# Tuning a nanobody against a DUF465 protein

A lone phenylalanine is the only aromatic residue in this mostly helical site, where leucines lie among charged and polar side chains. The target is a DUF465 domain-containing protein from Alphaproteobacteria, and the binder is a nanobody.

Target sequence: MSKDETALVQELLVKNSEFRTLHEEHQSLKQQIGETGRTMDQFTVERLKKRKLQLKDQMAIILAASSKG

Starting nanobody: EVQLVESGGGLVQAGGSLRLSCAASGFTISNQDMYWYRQAPGKEREWVAAIFDDGSTRYADSVKGRFTISRDNSKNTVYLQMNSLKPEDTAVYYCNVLLRRRGGVTKQYWGQGTQVTVSS

The two are predicted to dock like this:
Amino acid sequence: MSKDETALVQELLVKNSEFRTLHEEHQSLKQQIGETGRTMDQFTVERLKKRKLQLKDQMAIILAASSKG
Amino acid sequence: EVQLVESGGGLVQAGGSLRLSCAASGFTISNQDMYWYRQAPGKEREWVAAIFDDGSTRYADSVKGRFTISRDNSKNTVYLQMNSLKPEDTAVYYCNVLLRRRGGVTKQYWGQGTQVTVSS
């Protein structure tokens, strides 16, 4: 199951520009939170984490649609 | 197309003040969250301040009471007023936006940075 999902993710990163953009932005924001979040106040950290989650949810929608097609 | 350009950095004595500007083009700042970060030599980049879409502001503890983030929507520019500067504030300062576009896709943009050097 996770092996099949991993292969689909790799395929989407190559073939689907929307998915690739979402993945790149998710990785960028994850890195930013990890590097800078220790000095952020809780409200600002949570605001960034909410955006990161929204990107992940958008990716999950595309992944689910592709696995059924 | 989307660009952030910082200016106003320089050399200043401890206790002095500087005002940084971040001029935005390719989008309107008035409904976006805008951020300042800084990176000192040999250190990780750290968050300094935020101004949110509703105009509310937040600051890192290390700058609270000394720095003020603001924006002028008519000039499409974000500012960082830095007072009571300390040698520890020496860093390259970066402007950042997590730009929200129609359709929900977010993209992060950074300026090239402006150097602030505070001498003791």
């Amino acid at each position: 199951m996770s092996k099949d999902e991993t292969a689909l993710v790799q395929e989407l990163l190559v073939k689907n520009s929307e998915f690739r953009t979402l993945h790149e932005e998710h990785q960028s924001l994850k890195q930013q939170i990890g590097e800078t979040g220790r000095t952020m106040d809780q409200f600002t950290v949570e605001r960034l984490k909410k955006r990161k989650l929204q990107l992940k949810d958008q990716m999950a929608i595309i992944l689910a649609a592709s696995s059924k097609g | 197309e989307v660009q952030l350009v910082e200016s106003g950095g320089g050399l200043v004595q401890a206790g002095g003040s500087l005002r940084l500007s971040c001029a935005a083009s390719g989008f309107t700042i008035s409904n976006q969250d805008m951020y300042w970060y800084r990176q000192a030599p040999g250190k990780e980049r750290e968050w300094v301040a935020a101004i949110f879409d509703d105009g509310s502001t937040r600051y890192a503890d290390s700058v609270k009471g000394r720095f003020t983030i603001s924006r002028d929507n008519s000039k499409n520019t974000v500012y960082l007023q830095m007072n009571s500067l300390k040698p520890e504030d020496t860093a390259v300062y970066y402007c950042n936006v997590l730009l929200r576009r129609r359709g929900g896709v977010t993209k992060q943009y950074w300026g090239q940075g402006t150097q602030v050097t505070v001498s003791s």

All structures, and the direction of every change in binding, come from computation and have not been checked by experiment. Residues are numbered sequentially along each chain, without an antibody numbering scheme. Each variant is made from, and compared with, the best design so far, called the parent.

## 1. D53Y+R58T+K107R

D53Y+R58T+K107R is predicted to bind far worse and is dropped. In the parent, the CDR2 loop uses D53 and R58 to form salt bridges with target R47 and D41, respectively, while K107 in CDR3 rests against target E25. The variant has no reliable placement on the target. Losing the charge pairs is a plausible cause, but no mutation can be singled out.

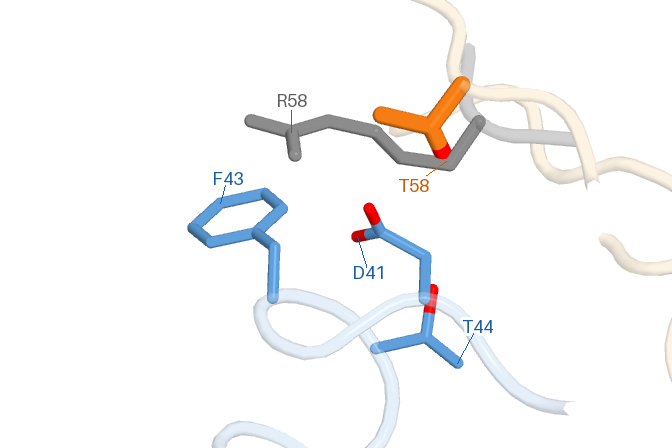
R58T near target D41, F43 and T44, with the old side chain gray, the new one orange and target residues blue. Dashes in these pictures mark polar contacts in a single prediction; only those that persist from model to model count as bonds in the text.

## 2. F52N

With F52N, predicted affinity falls sharply, so the parent stays. The ring of binder F52 lies against target F43, T44 and R47. Asparagine is smaller and polar, probably a poor cover for this patch, and the modelled complex becomes uncertain.

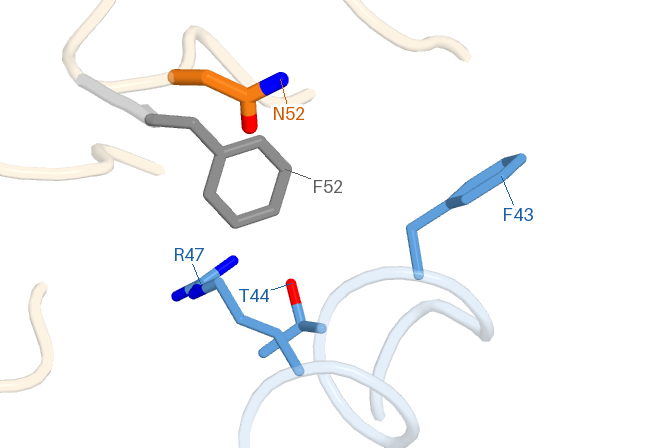
F52N beside target F43, T44 and R47.

## 3. R58N

R58N makes the modelled interaction much weaker and is not kept. Binder R58 both pairs with target D41 and packs against target F43. Asparagine has neither the charge nor the reach, which may explain why no dependable binding mode emerges.

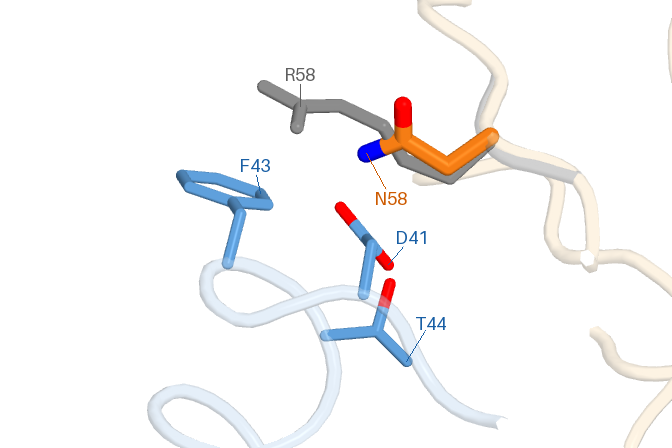
R58N laid onto the parent's pose, with target D41, F43 and T44.

## 4. L98I

L98I is predicted to bind better and becomes the parent. In CDR3, leucine touches target L29, L48 and R51, whereas isoleucine, which branches nearer the backbone, keeps only L29 and R51. Binder W47 gains contact with target T39, but some packing on target R47 and R51 disappears elsewhere, as does a hydrogen bond to target S28. These contacts do not readily explain the gain.

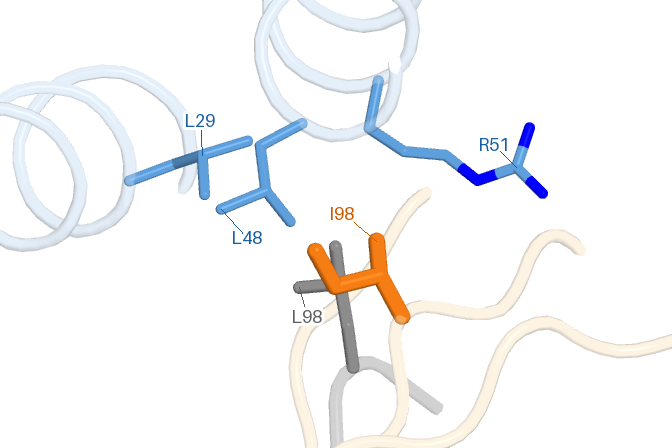
L98I among target L29, L48 and R51.

## 5. G104V+V105T

G104V+V105T is inferior by the score and is set aside. Binder G104 makes a backbone hydrogen bond to target Q58, which valine only grazes. At binder position 105, threonine keeps valine's contact with target L22 but loses E18. The loop may need glycine's flexibility, a nonpolar neighbour, or both.

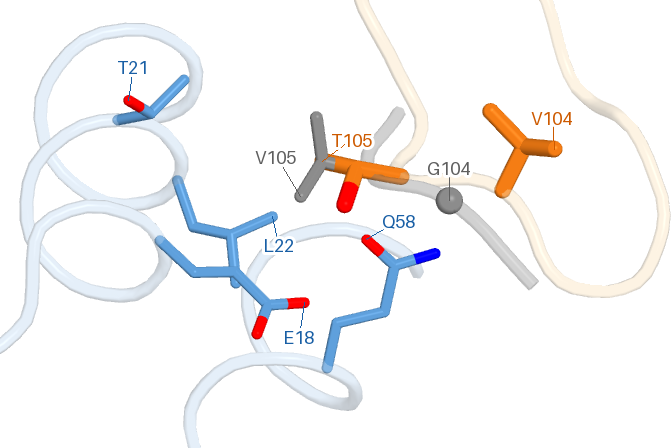
G104V+V105T with target E18, T21, L22 and Q58.

## 6. R58N

R58N, now in the I98 parent, is expected to be a far weaker binder and is discarded. The arginine's grip on target D41 and F43 again gives way to an uncertain complex, so the CDR3 change does not appear to relieve the need for it.

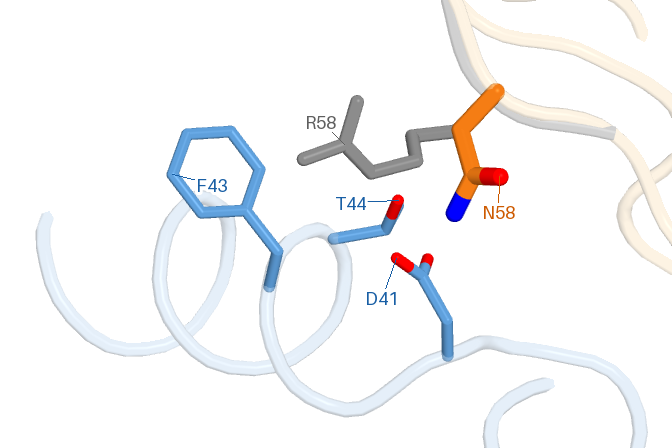
R58N superimposed on the parent's pose, near target D41, F43 and T44.

## 7. D53L+Q108K

Predicted affinity falls steeply with D53L+Q108K, leaving the parent in place. Leucine cannot form the salt bridge that binder D53 makes to target R47, and hardly reaches that residue. Binder K108 retains the backbone hydrogen bond to target E25 and also bonds to S28 and Q32. Elsewhere, framework E44 loses its salt bridge to target R38. The lost charge pairing probably outweighs anything the lysine offers.

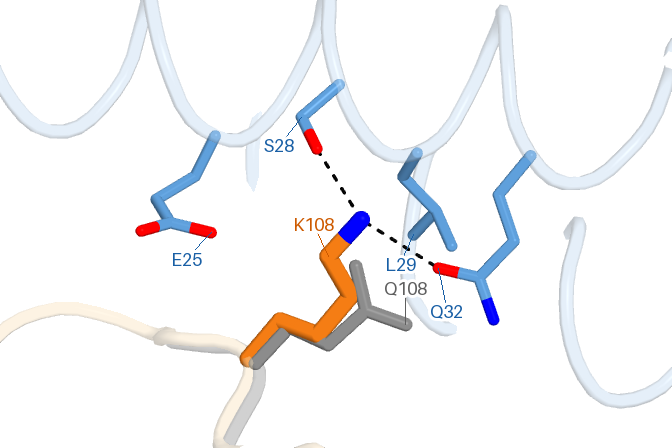
Q108K beside target E25, S28, L29 and Q32.

## 8. R58M

R58M is predicted to bind far worse and is rejected. The nanobody docks differently, with methionine against target K30, Q31 and G34 instead of D41 and F43. Methionine is long and flexible but neutral, which suggests that length alone cannot replace arginine.

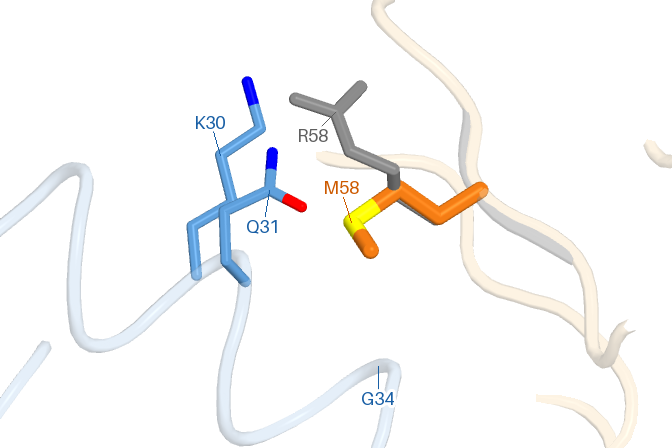
R58M with target K30, Q31 and G34, the parent laid onto the new pose.

## 9. R100Q+V105F

The modelled interaction gets stronger with R100Q+V105F, and both mutations carry forward. Binder R100 packs against target Q58, while glutamine only brushes it. Binder F105 keeps valine's contacts with target E18 and L22 and extends to Q58. A broad ring spanning these residues could explain the gain, though removing the charge at position 100 may also contribute.

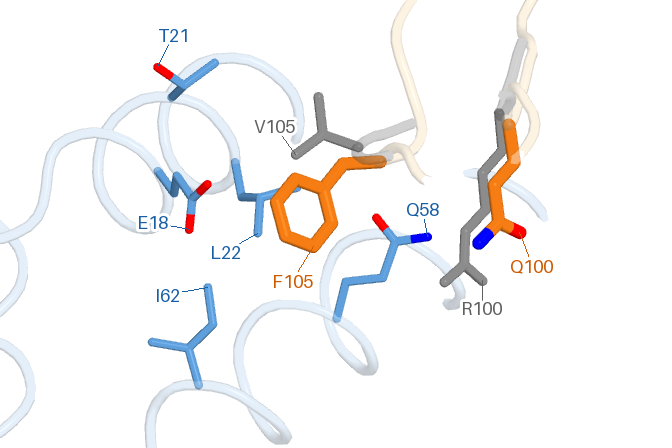
R100Q+V105F with target E18, T21, L22, Q58 and I62.

## 10. F52W

F52W is far inferior by the score, so phenylalanine stays. Tryptophan still meets target F43 and R47 but loses T44. Binder R58 also stops packing against target D41, and binder F105 leaves target Q58. The larger ring seems to disturb how the nanobody sits, so being aromatic is apparently not enough here.

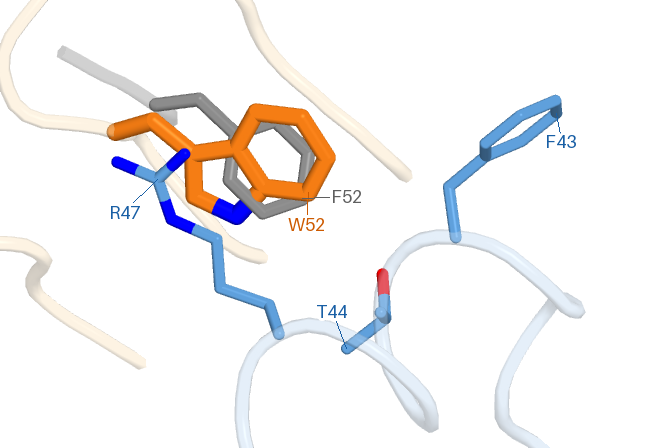
F52W near target F43, T44 and R47.

## 11. R58N+T106I

R58N+T106I is expected to be a much weaker binder and goes no further. In the parent, binder T106 touches target L55 and hydrogen-bonds to Q58, partly through a hydroxyl that isoleucine lacks. The variant cannot be placed with confidence. Because R58N alone has that effect in earlier parents, this says little about T106I.

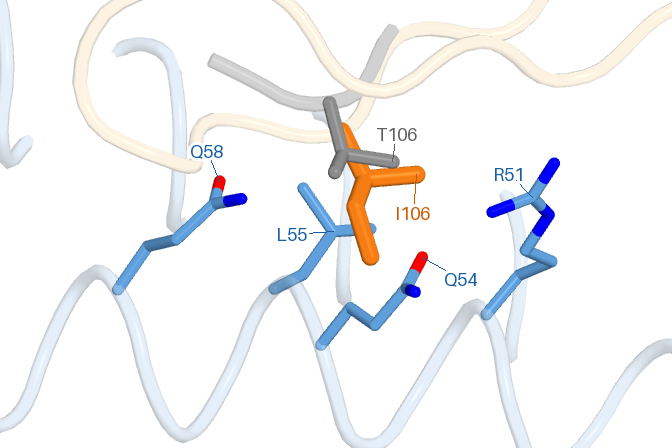
T106I laid onto the parent's pose, with target R51, Q54, L55 and Q58.

## 12. D33R+N96K

With D33R+N96K, the modelled interaction gets far weaker, and the parent is retained. Binder D33 in CDR1 forms a salt bridge with target R47, while binder N96 scarcely meets target Q32. The mutations add positive charge facing a surface that carries R47 and R51, so repulsion is a likely reason that no convincing complex forms.

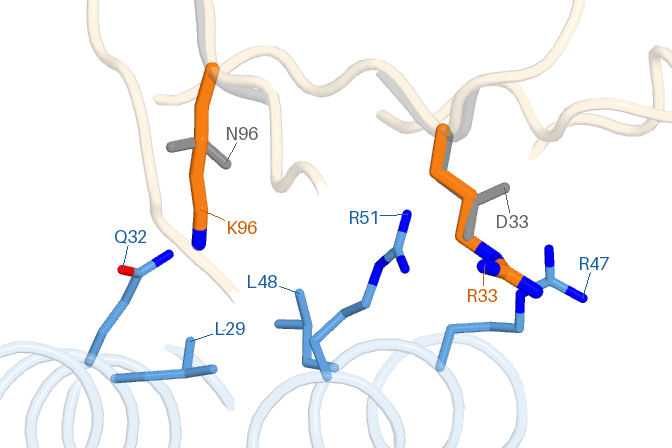
D33R+N96K overlaid on the parent's pose, with target L29, Q32, R47, L48 and R51.

## 13. I98M

I98M is predicted to bind much worse and is not adopted. Methionine touches target L29 and R51, just as isoleucine does. Farther away, binder F105 and T106 lose contacts with target Q58, although binder D33 gains a salt bridge to target R51. The longer, unbranched side chain may shift CDR3, but these mixed changes do not account for so large a drop.

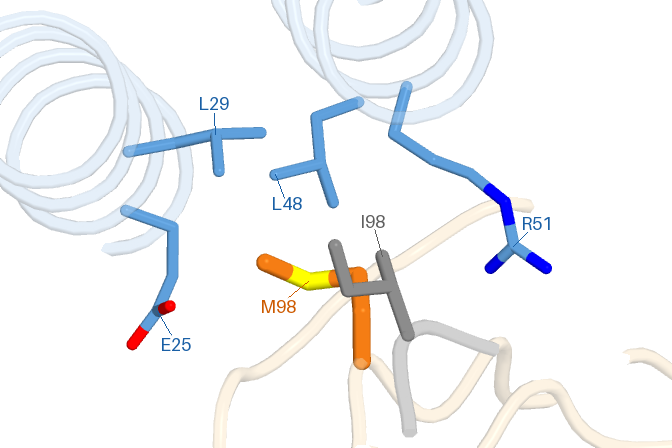
I98M among target E25, L29, L48 and R51.

## 14. Y35G+D53E+R58K

Predicted affinity falls a long way for Y35G+D53E+R58K, which is dropped. Glycine removes the CDR1 ring that lies on target L48. The other mutations preserve the charges facing target R47 and D41 but alter their reach and shape. No trustworthy arrangement results, and lost packing cannot be separated from altered salt-bridge geometry.

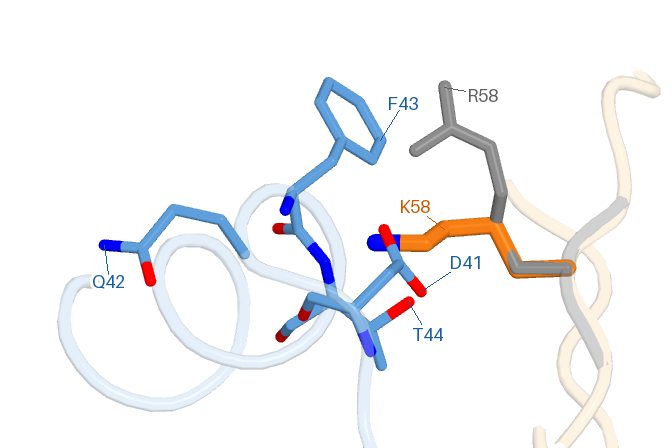
R58K laid onto the parent's pose, beside target D41, Q42, F43 and T44.

## 15. I98L+G103A+Q108M

Predicted affinity rises with I98L+G103A+Q108M, making it the parent. The restored leucine trades target L29 for L48 and adds a backbone hydrogen bond to R51. Binder A103 just grazes target Q58, where glycine has no steady contact. Binder M108 keeps the backbone bond to target E25 and replaces a hydrogen bond to Q32 with packing on S28 and Q32.

Target R51 also gains a salt bridge from binder D33 and packing from Q100, while binder T106 lets go of target L55 and Q58. Closer engagement of R51 may drive the gain, but no single mutation can take the credit.

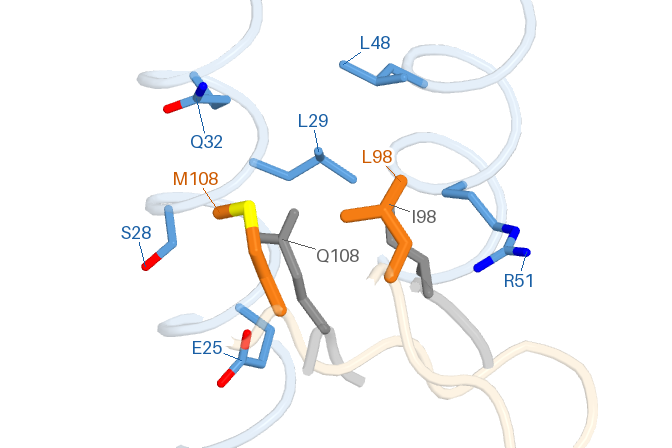
I98L+Q108M with target E25, S28, L29, Q32, L48 and R51.

## 16. Y35L+F52L

Y35L+F52L is far inferior by the score and is not carried forward. Binder Y35 covers target L48, and binder F52 covers target F43, T44 and R47. With leucines, the docking becomes unreliable, suggesting that at least one position needs a flat ring as well as hydrophobicity.

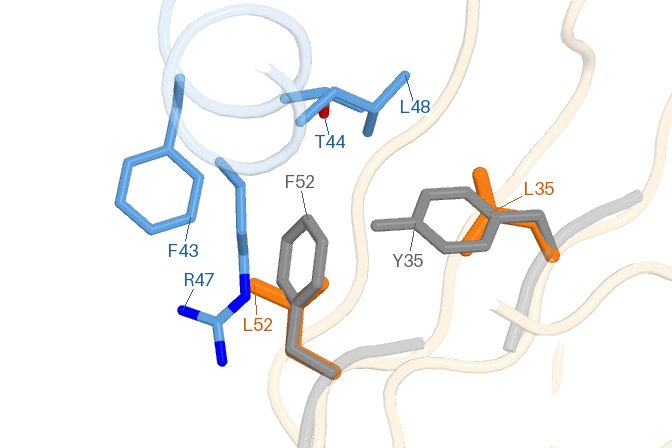
Y35L+F52L superimposed on the parent's pose, with target F43, T44, R47 and L48.

## 17. F105L

F105L is expected to be a weaker binder, so the parent stands. Phenylalanine spans target E18, L22 and Q58, whereas leucine only skims L22. Binder R102 also loses its salt bridge to target E18, and new contacts with target L29 and Q54 apparently do not compensate. This single mutation supports the idea that the ring's reach matters.

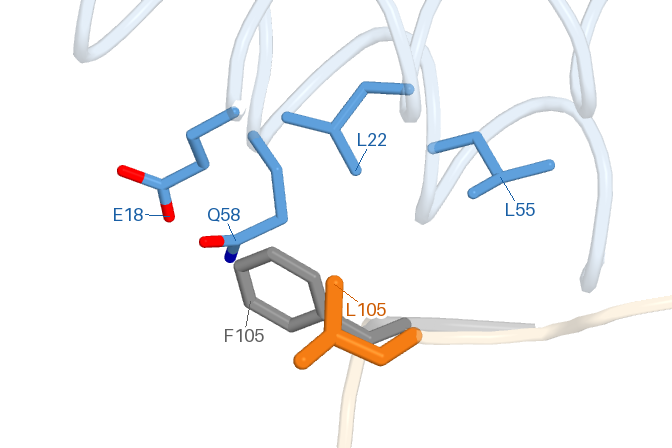
F105L near target E18, L22, L55 and Q58.

## What this target wants

The best design is variant 15: EVQLVESGGGLVQAGGSLRLSCAASGFTISNQDMYWYRQAPGKEREWVAAIFDDGSTRYADSVKGRFTISRDNSKNTVYLQMNSLKPEDTAVYYCNVLLQRRAGFTKMYWGQGTQVTVSS

It differs from the start by R100Q+G103A+V105F+Q108M, with position 98 back at leucine. Its interface is modelled with confidence, and it is predicted to bind far better than the starting nanobody.

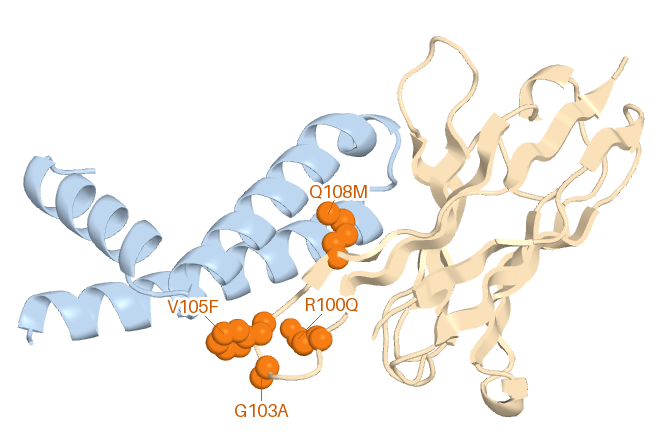
The whole final complex, with the target pale blue, the binder pale orange and side chains that differ from the start as orange spheres.

The predictions favor complementary charges around an aromatic core. Binder D33 and D53 face target R47, with D33 also reaching R51, and binder R58 pairs with target D41. Binder F52 fits against target F43 and T44, and binder Y35 covers target L48. Framework Y37, W47 and W110 add packing, though no variant tests them.

The predicted gains all lie in CDR3. They favor phenylalanine at 105 across target E18, L22 and Q58, and a branched leucine or isoleucine at 98 beside target R51. Binder Q100, A103 and M108 are supported only in combination with other mutations.

The predictions argue against replacing R58, shrinking or enlarging F52, and putting methionine at 98 or leucine at 105. Changing D33, Y35 or D53 also looks risky, although that evidence comes only from combined mutations.